Editing a minibinder against a DUF1488 protein

The starting design is a 94-residue minibinder modelled with its four-stranded sheet against a DUF1488 domain-containing protein from Burkholderiaceae. All structures and binding outcomes here are computed estimates, and none has been measured.

Target: MTPNSLRLTAPVVTDSDSIRFSAYAPGWGYTAYALSAETLRQRLGAADASPQQLLLAFELGKQRLMRAIEQRITNASHGERVTLTPDDLR

Starting design: MDLKEVLKELLKKADIIEAEEDGSAVYMRYMGLSKKEMKKVVKLAKELTKELEKEFKPKEFTVFLLVEDDGSIEIALFTKSEKAKKRIKDIVEN

Predicted complex (target, then binder):
Amino acid sequence: MTPNSLRLTAPVVTDSDSIRFSAYAPGWGYTAYALSAETLRQRLGAADASPQQLLLAFELGKQRLMRAIEQRITNASHGERVTLTPDDLR
Amino acid sequence: MDLKEVLKELLKKADIIEAEEDGSAVYMRYMGLSKKEMKKVVKLAKELTKELEKEFKPKEFTVFLLVEDDGSIEIALFTKSEKAKKRIKDIVEN
């Protein structure tokens, strides 16, 4: 598995101040993810829960997100959205 | 509806589309759907699977469907054989 095969979809900020996105790779599969505003503030540098700050933190934190997801790729769960915790992003 | 028509309708309705150039993956996200609209998208996703089964063996593709209570749906199609990749690439490009 190489980093060049993994894709993260465009993030969407939800009404509950979280970000939803998905990861997929051809031949690997698909898993949906969520990040709370709290996790984005604690681990990815969001200054507040505003959509602009959450999206900025997501973009700047993409490499950390991809690394955390790649560690799960062989055990990916299908059919449910996975909430990434602060521990997933250490 | 045939494979092309179903996939084109799903693409037309999607808010976010991400597709690999070689036809190996197509991702579609739908947001803010009413209950009626959600039922229609789910029906099209089931029709997509049915039409794929007419042209390909189950091992040549996978369809994932995630339906959420906030009016969103995600559909991911993966093709695993070169024949299926070419077919999907042609549909997406035309």

The binder's Tyr27, Phe64, Ala76 and Phe78 gather around target Tyr30, while its acidic residues pair with target Arg7, Arg20 and Arg81. Each mutant is made from the parent, the best design so far, and its edits carry forward only if it replaces that parent. Edits always refer to the binder.

Q: Binder Ser24, in a loop, grazes target Pro26. On the sheet, Glu68 forms salt bridges with target Arg20 and Arg81, and Glu74 pairs with Arg81, hydrogen-bonds to target Ser22 and Tyr30, and packs against that tyrosine. Are S24G, E68F and E74Y tolerated together?

A: No, predicted affinity falls sharply, and no reliable bound structure emerges. Replacing two acids with aromatic rings probably deprives the target's arginines of partners, though no single edit can be blamed.

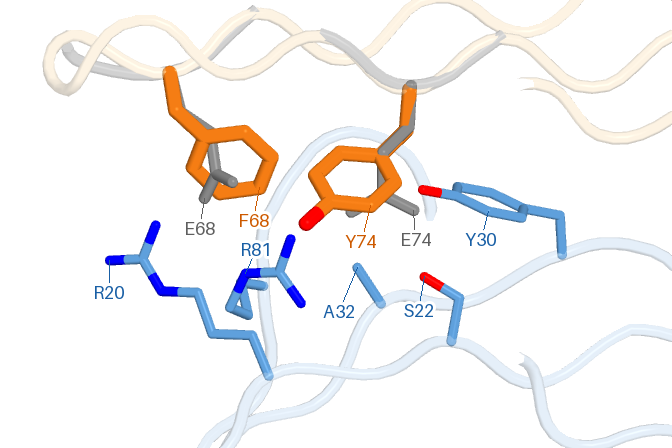
E68F and E74Y overlaid on the parent's pose near target Arg20, Ser22, Tyr30 and Arg81, with old side chains gray, new ones orange and target residues blue. These views use one predicted model apiece and draw its polar contacts as dashes; a bond that most other predictions lack is treated as absent in the text.

Q: Binder Glu68 bridges target Arg20 and Arg81, Ala76 on the fourth strand touches target Tyr30, and loop residue Lys80 has no lasting contact. Do E68D, A76M and K80Y make a better binder than the parent?

A: Yes, a far better one by prediction, and it becomes the parent. Asp68 keeps both salt bridges, and neighbouring Asp69 adds one to target Arg20. Met76 reaches target Tyr24 as well as Tyr30, while Tyr80 brushes target Gly27. Methionine plausibly fills space that alanine leaves empty, but the three edits share the credit.

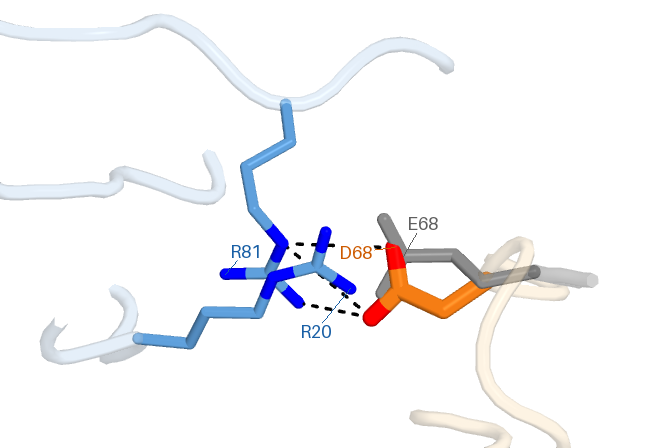
E68D beside target Arg20 and Arg81.

Q: Binder Glu18, on the first strand, lies against target Thr9 and hydrogen-bonds to the backbone of target Ala10. Loop residue Glu20 pairs with target Arg7, and Phe64 on the third strand rests on target Tyr30. Is the E18V, E20N, F64L mutant a stronger binder?

A: No, it is predicted to be weaker. Val18 contacts target Arg7 and Tyr24, Asn20 only skims the surface, and Leu64 meets target Tyr30 and His78. The lost hydrogen bond and salt bridge may outweigh the new packing.

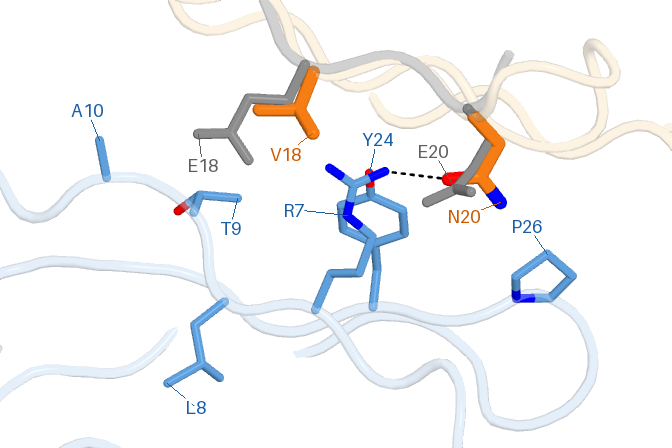
E18V and E20N near target Arg7, Thr9, Ala10 and Tyr24.

Q: Binder Glu18 holds target Thr9 and Ala10, Phe64 touches target Tyr30, and Glu74 links target Ser22, Tyr30 and Arg81. Does the E18S, F64I, E74W mutant gain or lose affinity?

A: It loses a great deal of predicted affinity and docks differently. Ile64 still meets target Tyr30, but Ser18 just grazes target Pro26, and Trp74 lies against target Tyr24 and Pro26. Removing two polar anchors may let the sheet shift.

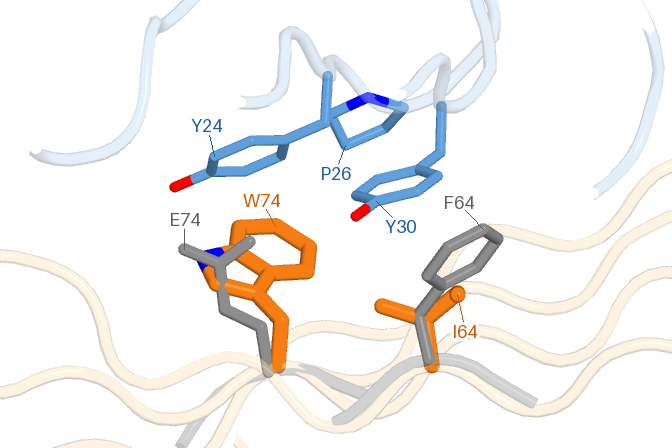
E74W and F64I near target Tyr24, Pro26 and Tyr30, with the parent overlaid on the mutant's pose.

Q: Binder Tyr27, on the second strand, contacts target Thr9 and Tyr30, and Phe64 also meets Tyr30. Phe78, on the fourth strand, covers target Tyr24, Ala25, Pro26, Gly29 and Tyr30. Are Y27R, F64W and F78L bad news for binding?

A: Yes, predicted binding suffers badly, and the complex cannot be modelled with confidence. Adding a charge, enlarging one ring and removing another probably disrupts the fit around target Tyr30.

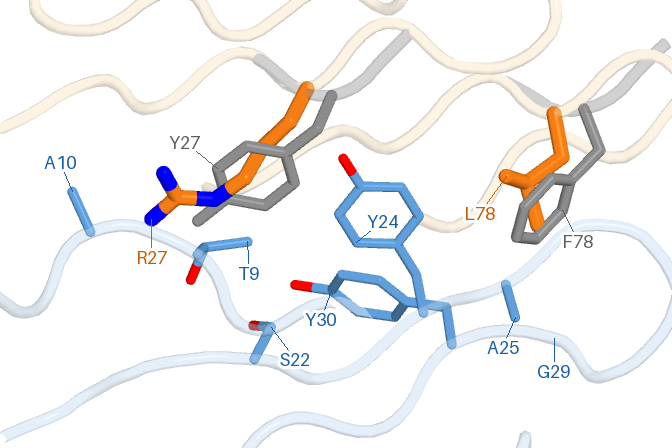
F78L and Y27R near target Thr9, Tyr24, Gly29 and Tyr30.

Q: Binder Leu66, on the third strand, sits against target Gly79. Suppose L66N were present: would the binder be poorer?

A: Yes, it is expected to be poorer. Asn66 touches target Tyr30 and hydrogen-bonds to the Gly79 backbone. One bond may not repay the cost of stripping water from an amide and giving up leucine's nonpolar surface.

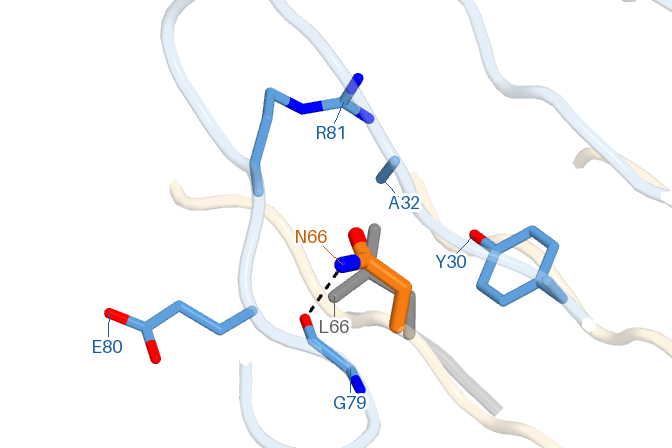
L66N near target Tyr30, Gly79 and Glu80.

Q: Binder Ala25, on the second strand, packs against target Tyr24. Is A25Y tolerated without loss of affinity?

A: No, the computed loss is large. Tyr25 keeps that contact and hydrogen-bonds to target Arg7, but binder Phe78 loses target Tyr30 and binder Ile16 loses target Ala10. The bulky ring seems to push its neighbours out of place.

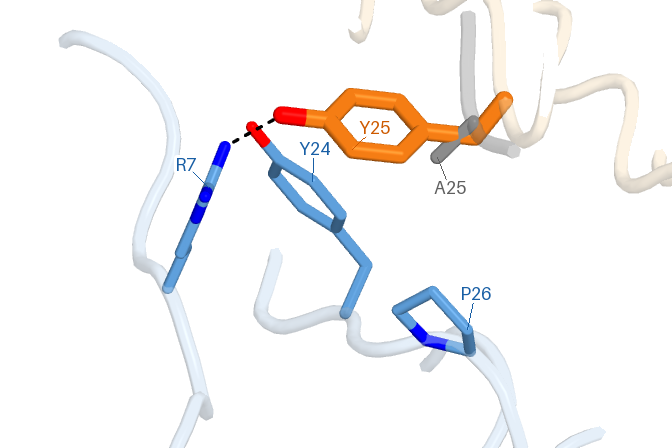
A25Y beside target Arg7, Tyr24 and Pro26.

Q: Binder Phe64 leans on target Tyr30. Is the F64Y version a better binder than the parent?

A: No, the two are predicted to be on par, so the parent stays. Tyr64 makes the same contact, suggesting that the hydroxyl has room but little to do.

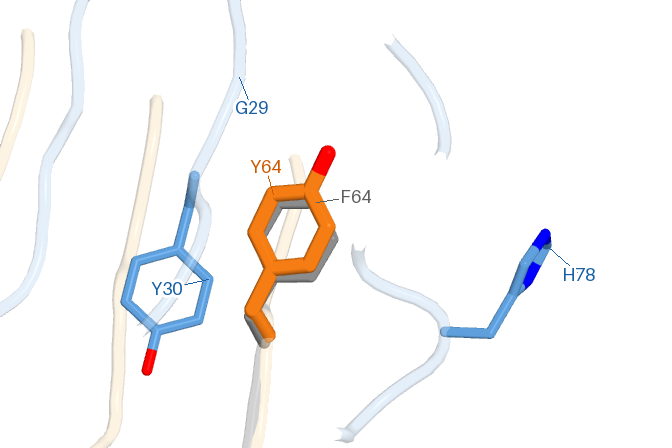
F64Y near target Gly29, Tyr30 and His78.

Q: Binder Tyr27 touches target Thr9 and Tyr30, Leu66 touches target Gly79, and Asp68 pairs with target Arg20 and Arg81. Is the Y27F, L66Q, D68E mutant a stronger binder?

A: No, it is modelled as weaker. Phe27 keeps its contacts, and Gln66 meets target Tyr30 and Ala32 while bonding to the Gly79 backbone. Binder Arg29 gains hydrogen bonds to target Thr9 and Ala10, but Glu68 and Asp69 both lose target Arg20. The resemblance to L66N makes the amide a suspect, without proving it responsible.

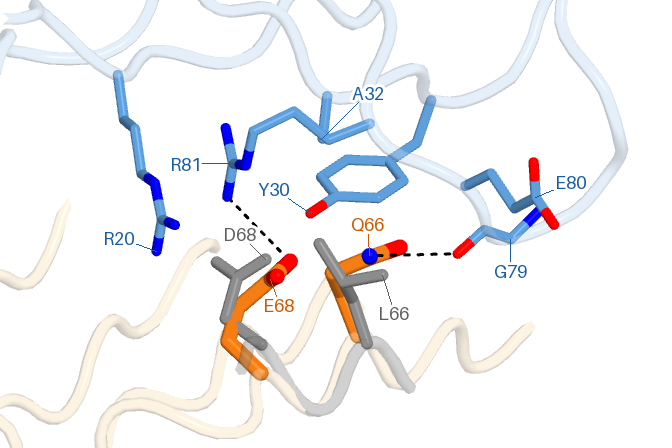
L66Q and D68E near target Arg20, Tyr30, Ala32, Gly79 and Arg81.

Q: Binder Asp68 bridges target Arg20 and Arg81. Does D68E alone gain or lose affinity?

A: Neither, by prediction, and the parent stays. Glu68 holds both arginines, although binder Asp69 loses target Arg20. Either acid seems to serve, so the earlier gain more likely comes from A76M, K80Y or both.

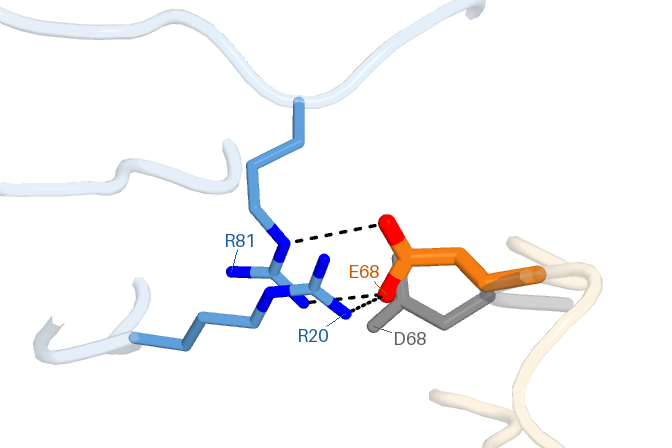
D68E beside target Arg20 and Arg81.

Q: Binder Asp68 pairs with target Arg20 and Arg81, Glu74 links target Ser22, Tyr30 and Arg81, and Met76 lies against target Tyr24 and Tyr30. Are D68E, E74Q and M76A bad news for binding?

A: Yes, predicted binding drops steeply, leaving no trustworthy pose. The starting design docks with both Glu68 and Ala76, so suspicion falls on Gln74, which resembles glutamate in shape but lacks its charge.

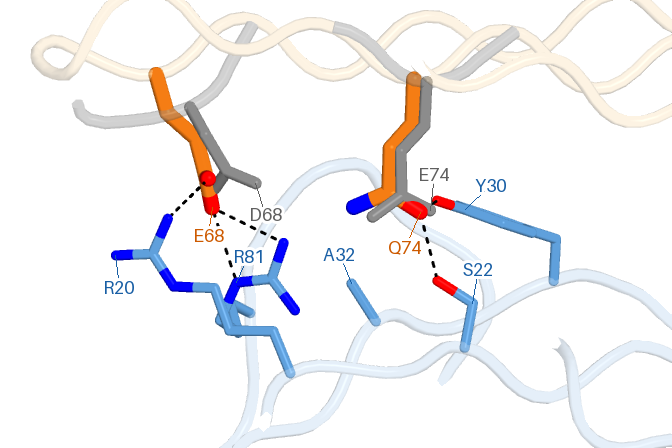
E74Q and D68E near target Arg20, Ser22, Tyr30 and Arg81.

Q: Binder Glu74 bonds to target Ser22, Tyr30 and Arg81, Met76 touches target Tyr24 and Tyr30, and Tyr80 skims target Gly27. Suppose E74K, M76F and Y80F were present: would the binder be poorer?

A: Yes, far poorer in the prediction, with no convincing bound arrangement. Lys74 would bring positive charge toward target Arg81, and rigid Phe76 may fit less easily than methionine.

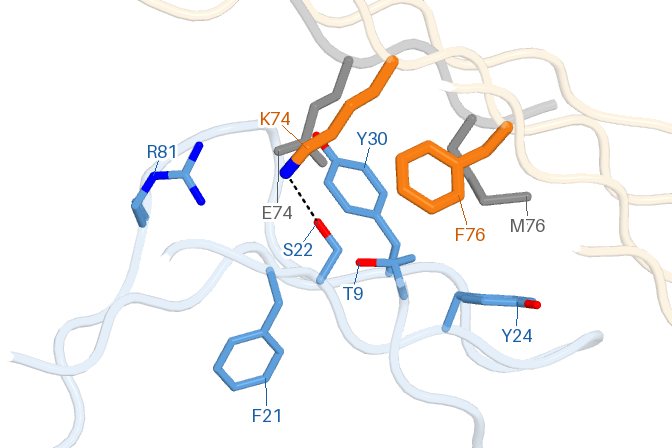
E74K and M76F near target Ser22, Tyr24, Tyr30 and Arg81.

Q: Binder Tyr27 rests on target Thr9 and Tyr30. Is Y27F tolerated on its own?

A: Yes, predicted affinity even improves, and this mutant becomes the parent. Phe27 keeps both contacts and adds target Ser22, while binder Leu66 now packs against target Glu80. Without the hydroxyl, the ring may settle more comfortably. In the earlier triple mutant, the other edits apparently mask this benefit.

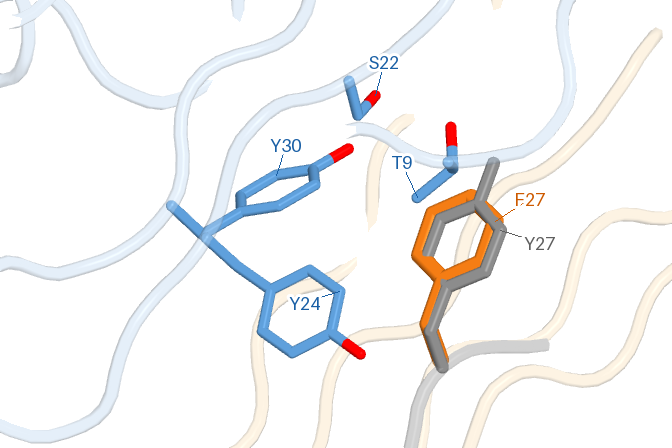
Y27F among target Thr9, Ser22, Tyr24 and Tyr30.

Q: Binder Arg29, on the second strand, lies close to the like-charged target Arg81. Is the R29Y version a better binder?

A: No, it is predicted to be poorer. Tyr29 removes the like-charge pairing and touches target Val12, but binder Phe27 loses target Ser22 and Asp69 loses target Arg20. Those losses may outweigh any relief from repulsion.

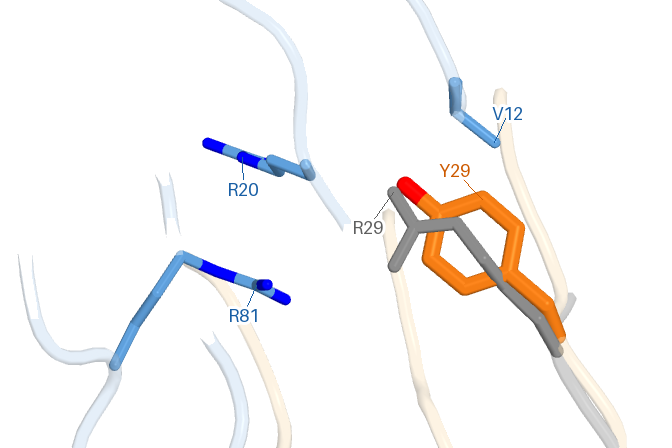
R29Y near target Val12, Arg20 and Arg81.

Q: In this parent, binder Leu66 contacts target Glu80. Is L66N a stronger binder in this setting?

A: No, it is again computed to be weaker. Asn66 meets target Tyr30 and bonds to the Gly79 backbone as before, while binder Ile16, Phe27 and Asp69 each lose a contact. The repeat suggests that this spot prefers a nonpolar side chain.

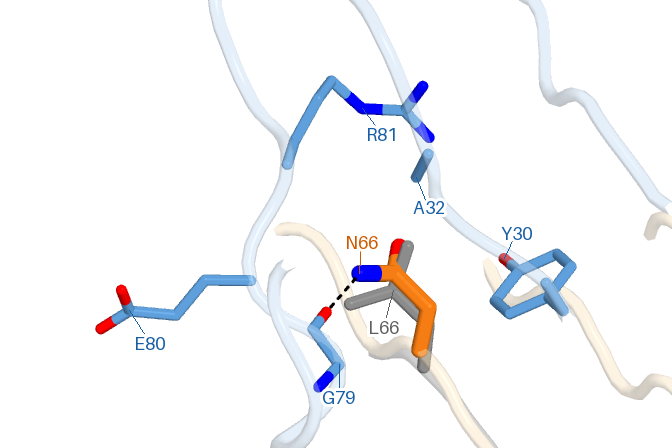
L66N near target Tyr30, Gly79 and Glu80.

Q: Binder Val41, in the second helix, has no regular target contact, Phe64 touches target Tyr30, and Leu66 touches target Glu80. Does the V41I, F64Y, L66N mutant gain or lose affinity?

A: It loses predicted affinity. Ile41 stays clear of the target, Tyr64 keeps target Tyr30, and Asn66 repeats its backbone bond. Since L66N is unfavorable alone and F64Y is neutral in the previous parent, asparagine is the likeliest cause.

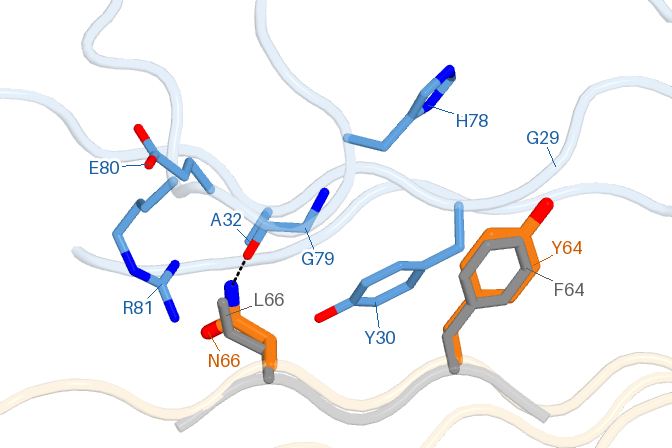
L66N and F64Y near target Tyr30, His78, Gly79 and Glu80.

Q: Binder Ala25 sits against target Tyr24. Is A25S bad news for binding?

A: Yes, modelled binding suffers. Ser25 makes only faint contact with that ring, and binder Ile16 and Phe27 lose target Ala10 and Ser22, respectively. Taken with A25Y, this suggests a site suited to something both small and nonpolar.

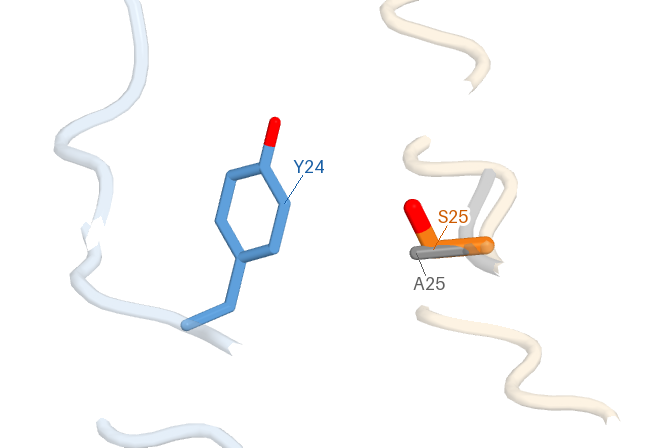
A25S beside target Tyr24.

Q: Binder Glu20 pairs with target Arg7, Glu74 links target Ser22, Tyr30 and Arg81, and Met76 contacts target Tyr24 and Tyr30. Suppose E20L, E74R and M76Q were present: would the binder be poorer?

A: Yes, it is expected to be much poorer, and its placement on the target becomes uncertain. The edits remove an acid, reverse another's charge and make a nonpolar contact polar, any of which could contribute.

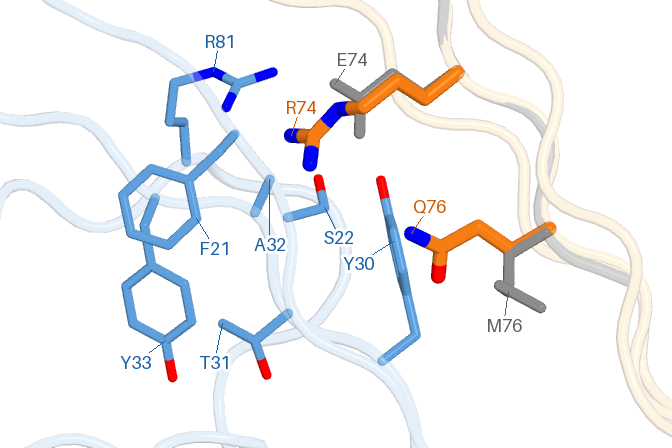
E74R and M76Q overlaid on the parent's pose near target Ser22, Tyr30 and Arg81.

Q: Binder Lys85, in the third helix, makes no persistent target contact. Is K85M tolerated without loss of affinity?

A: Yes, predicted affinity is about unchanged, and the parent stays. Met85 also lies away from the target, which probably explains the indifference.

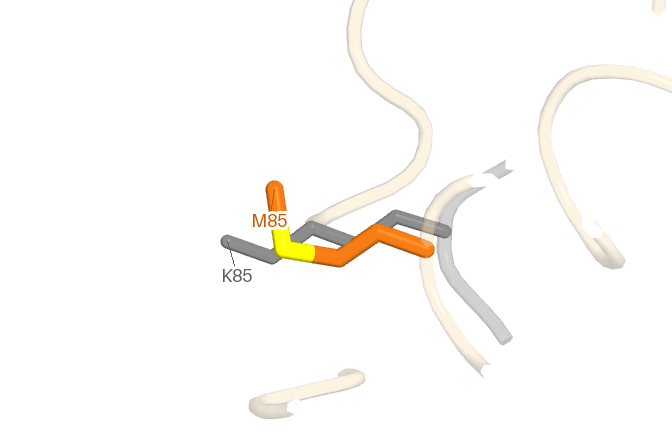
K85M, with no target residue close enough to be drawn.

The best design overall carries Y27F, E68D, A76M and K80Y. It has a confidently modelled interface and is predicted to bind far better than the starting design.

Final design: MDLKEVLKELLKKADIIEAEEDGSAVFMRYMGLSKKEMKKVVKLAKELTKELEKEFKPKEFTVFLLVDDDGSIEIMLFTYSEKAKKRIKDIVEN

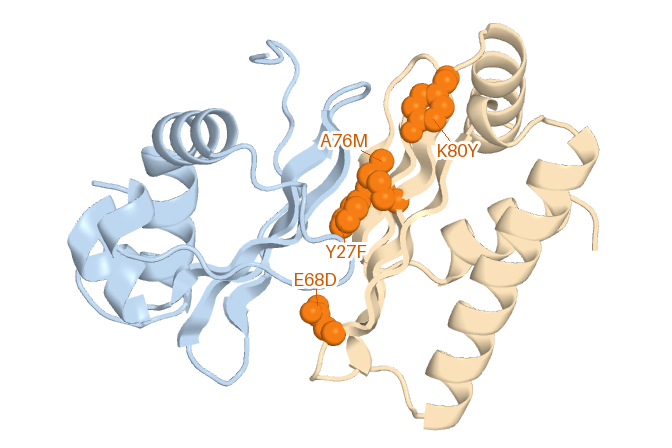
The final complex, with the target pale blue, the binder pale orange and side chains that differ from the start shown as orange spheres.

The predictions favor a nonpolar patch over target Tyr24 and Tyr30. On the binder, that means small Ala25, phenylalanine rather than tyrosine at 27, and either ring at 64, with Leu66 alongside. Met76 and Phe78 complete the patch, though neither is tested alone.

They also favor acids facing the target's arginines: binder Glu20 toward Arg7, Asp69 and Asp70 toward Arg20, and either acid at 68 toward Arg20 and Arg81. Binder Glu18 holds the backbone of target Ala10, and Glu74 ties together target Ser22, Tyr30 and Arg81. Every mutant replacing Glu74 fares far worse in the predictions, although each carries other edits too.

The changes to avoid, by these estimates, are bulk or polarity at binder position 25, an amide at 66, tyrosine at 29 and loss of the charge at 74. An extra hydrogen bond brings no predicted gain here when it comes at the expense of the surrounding fit.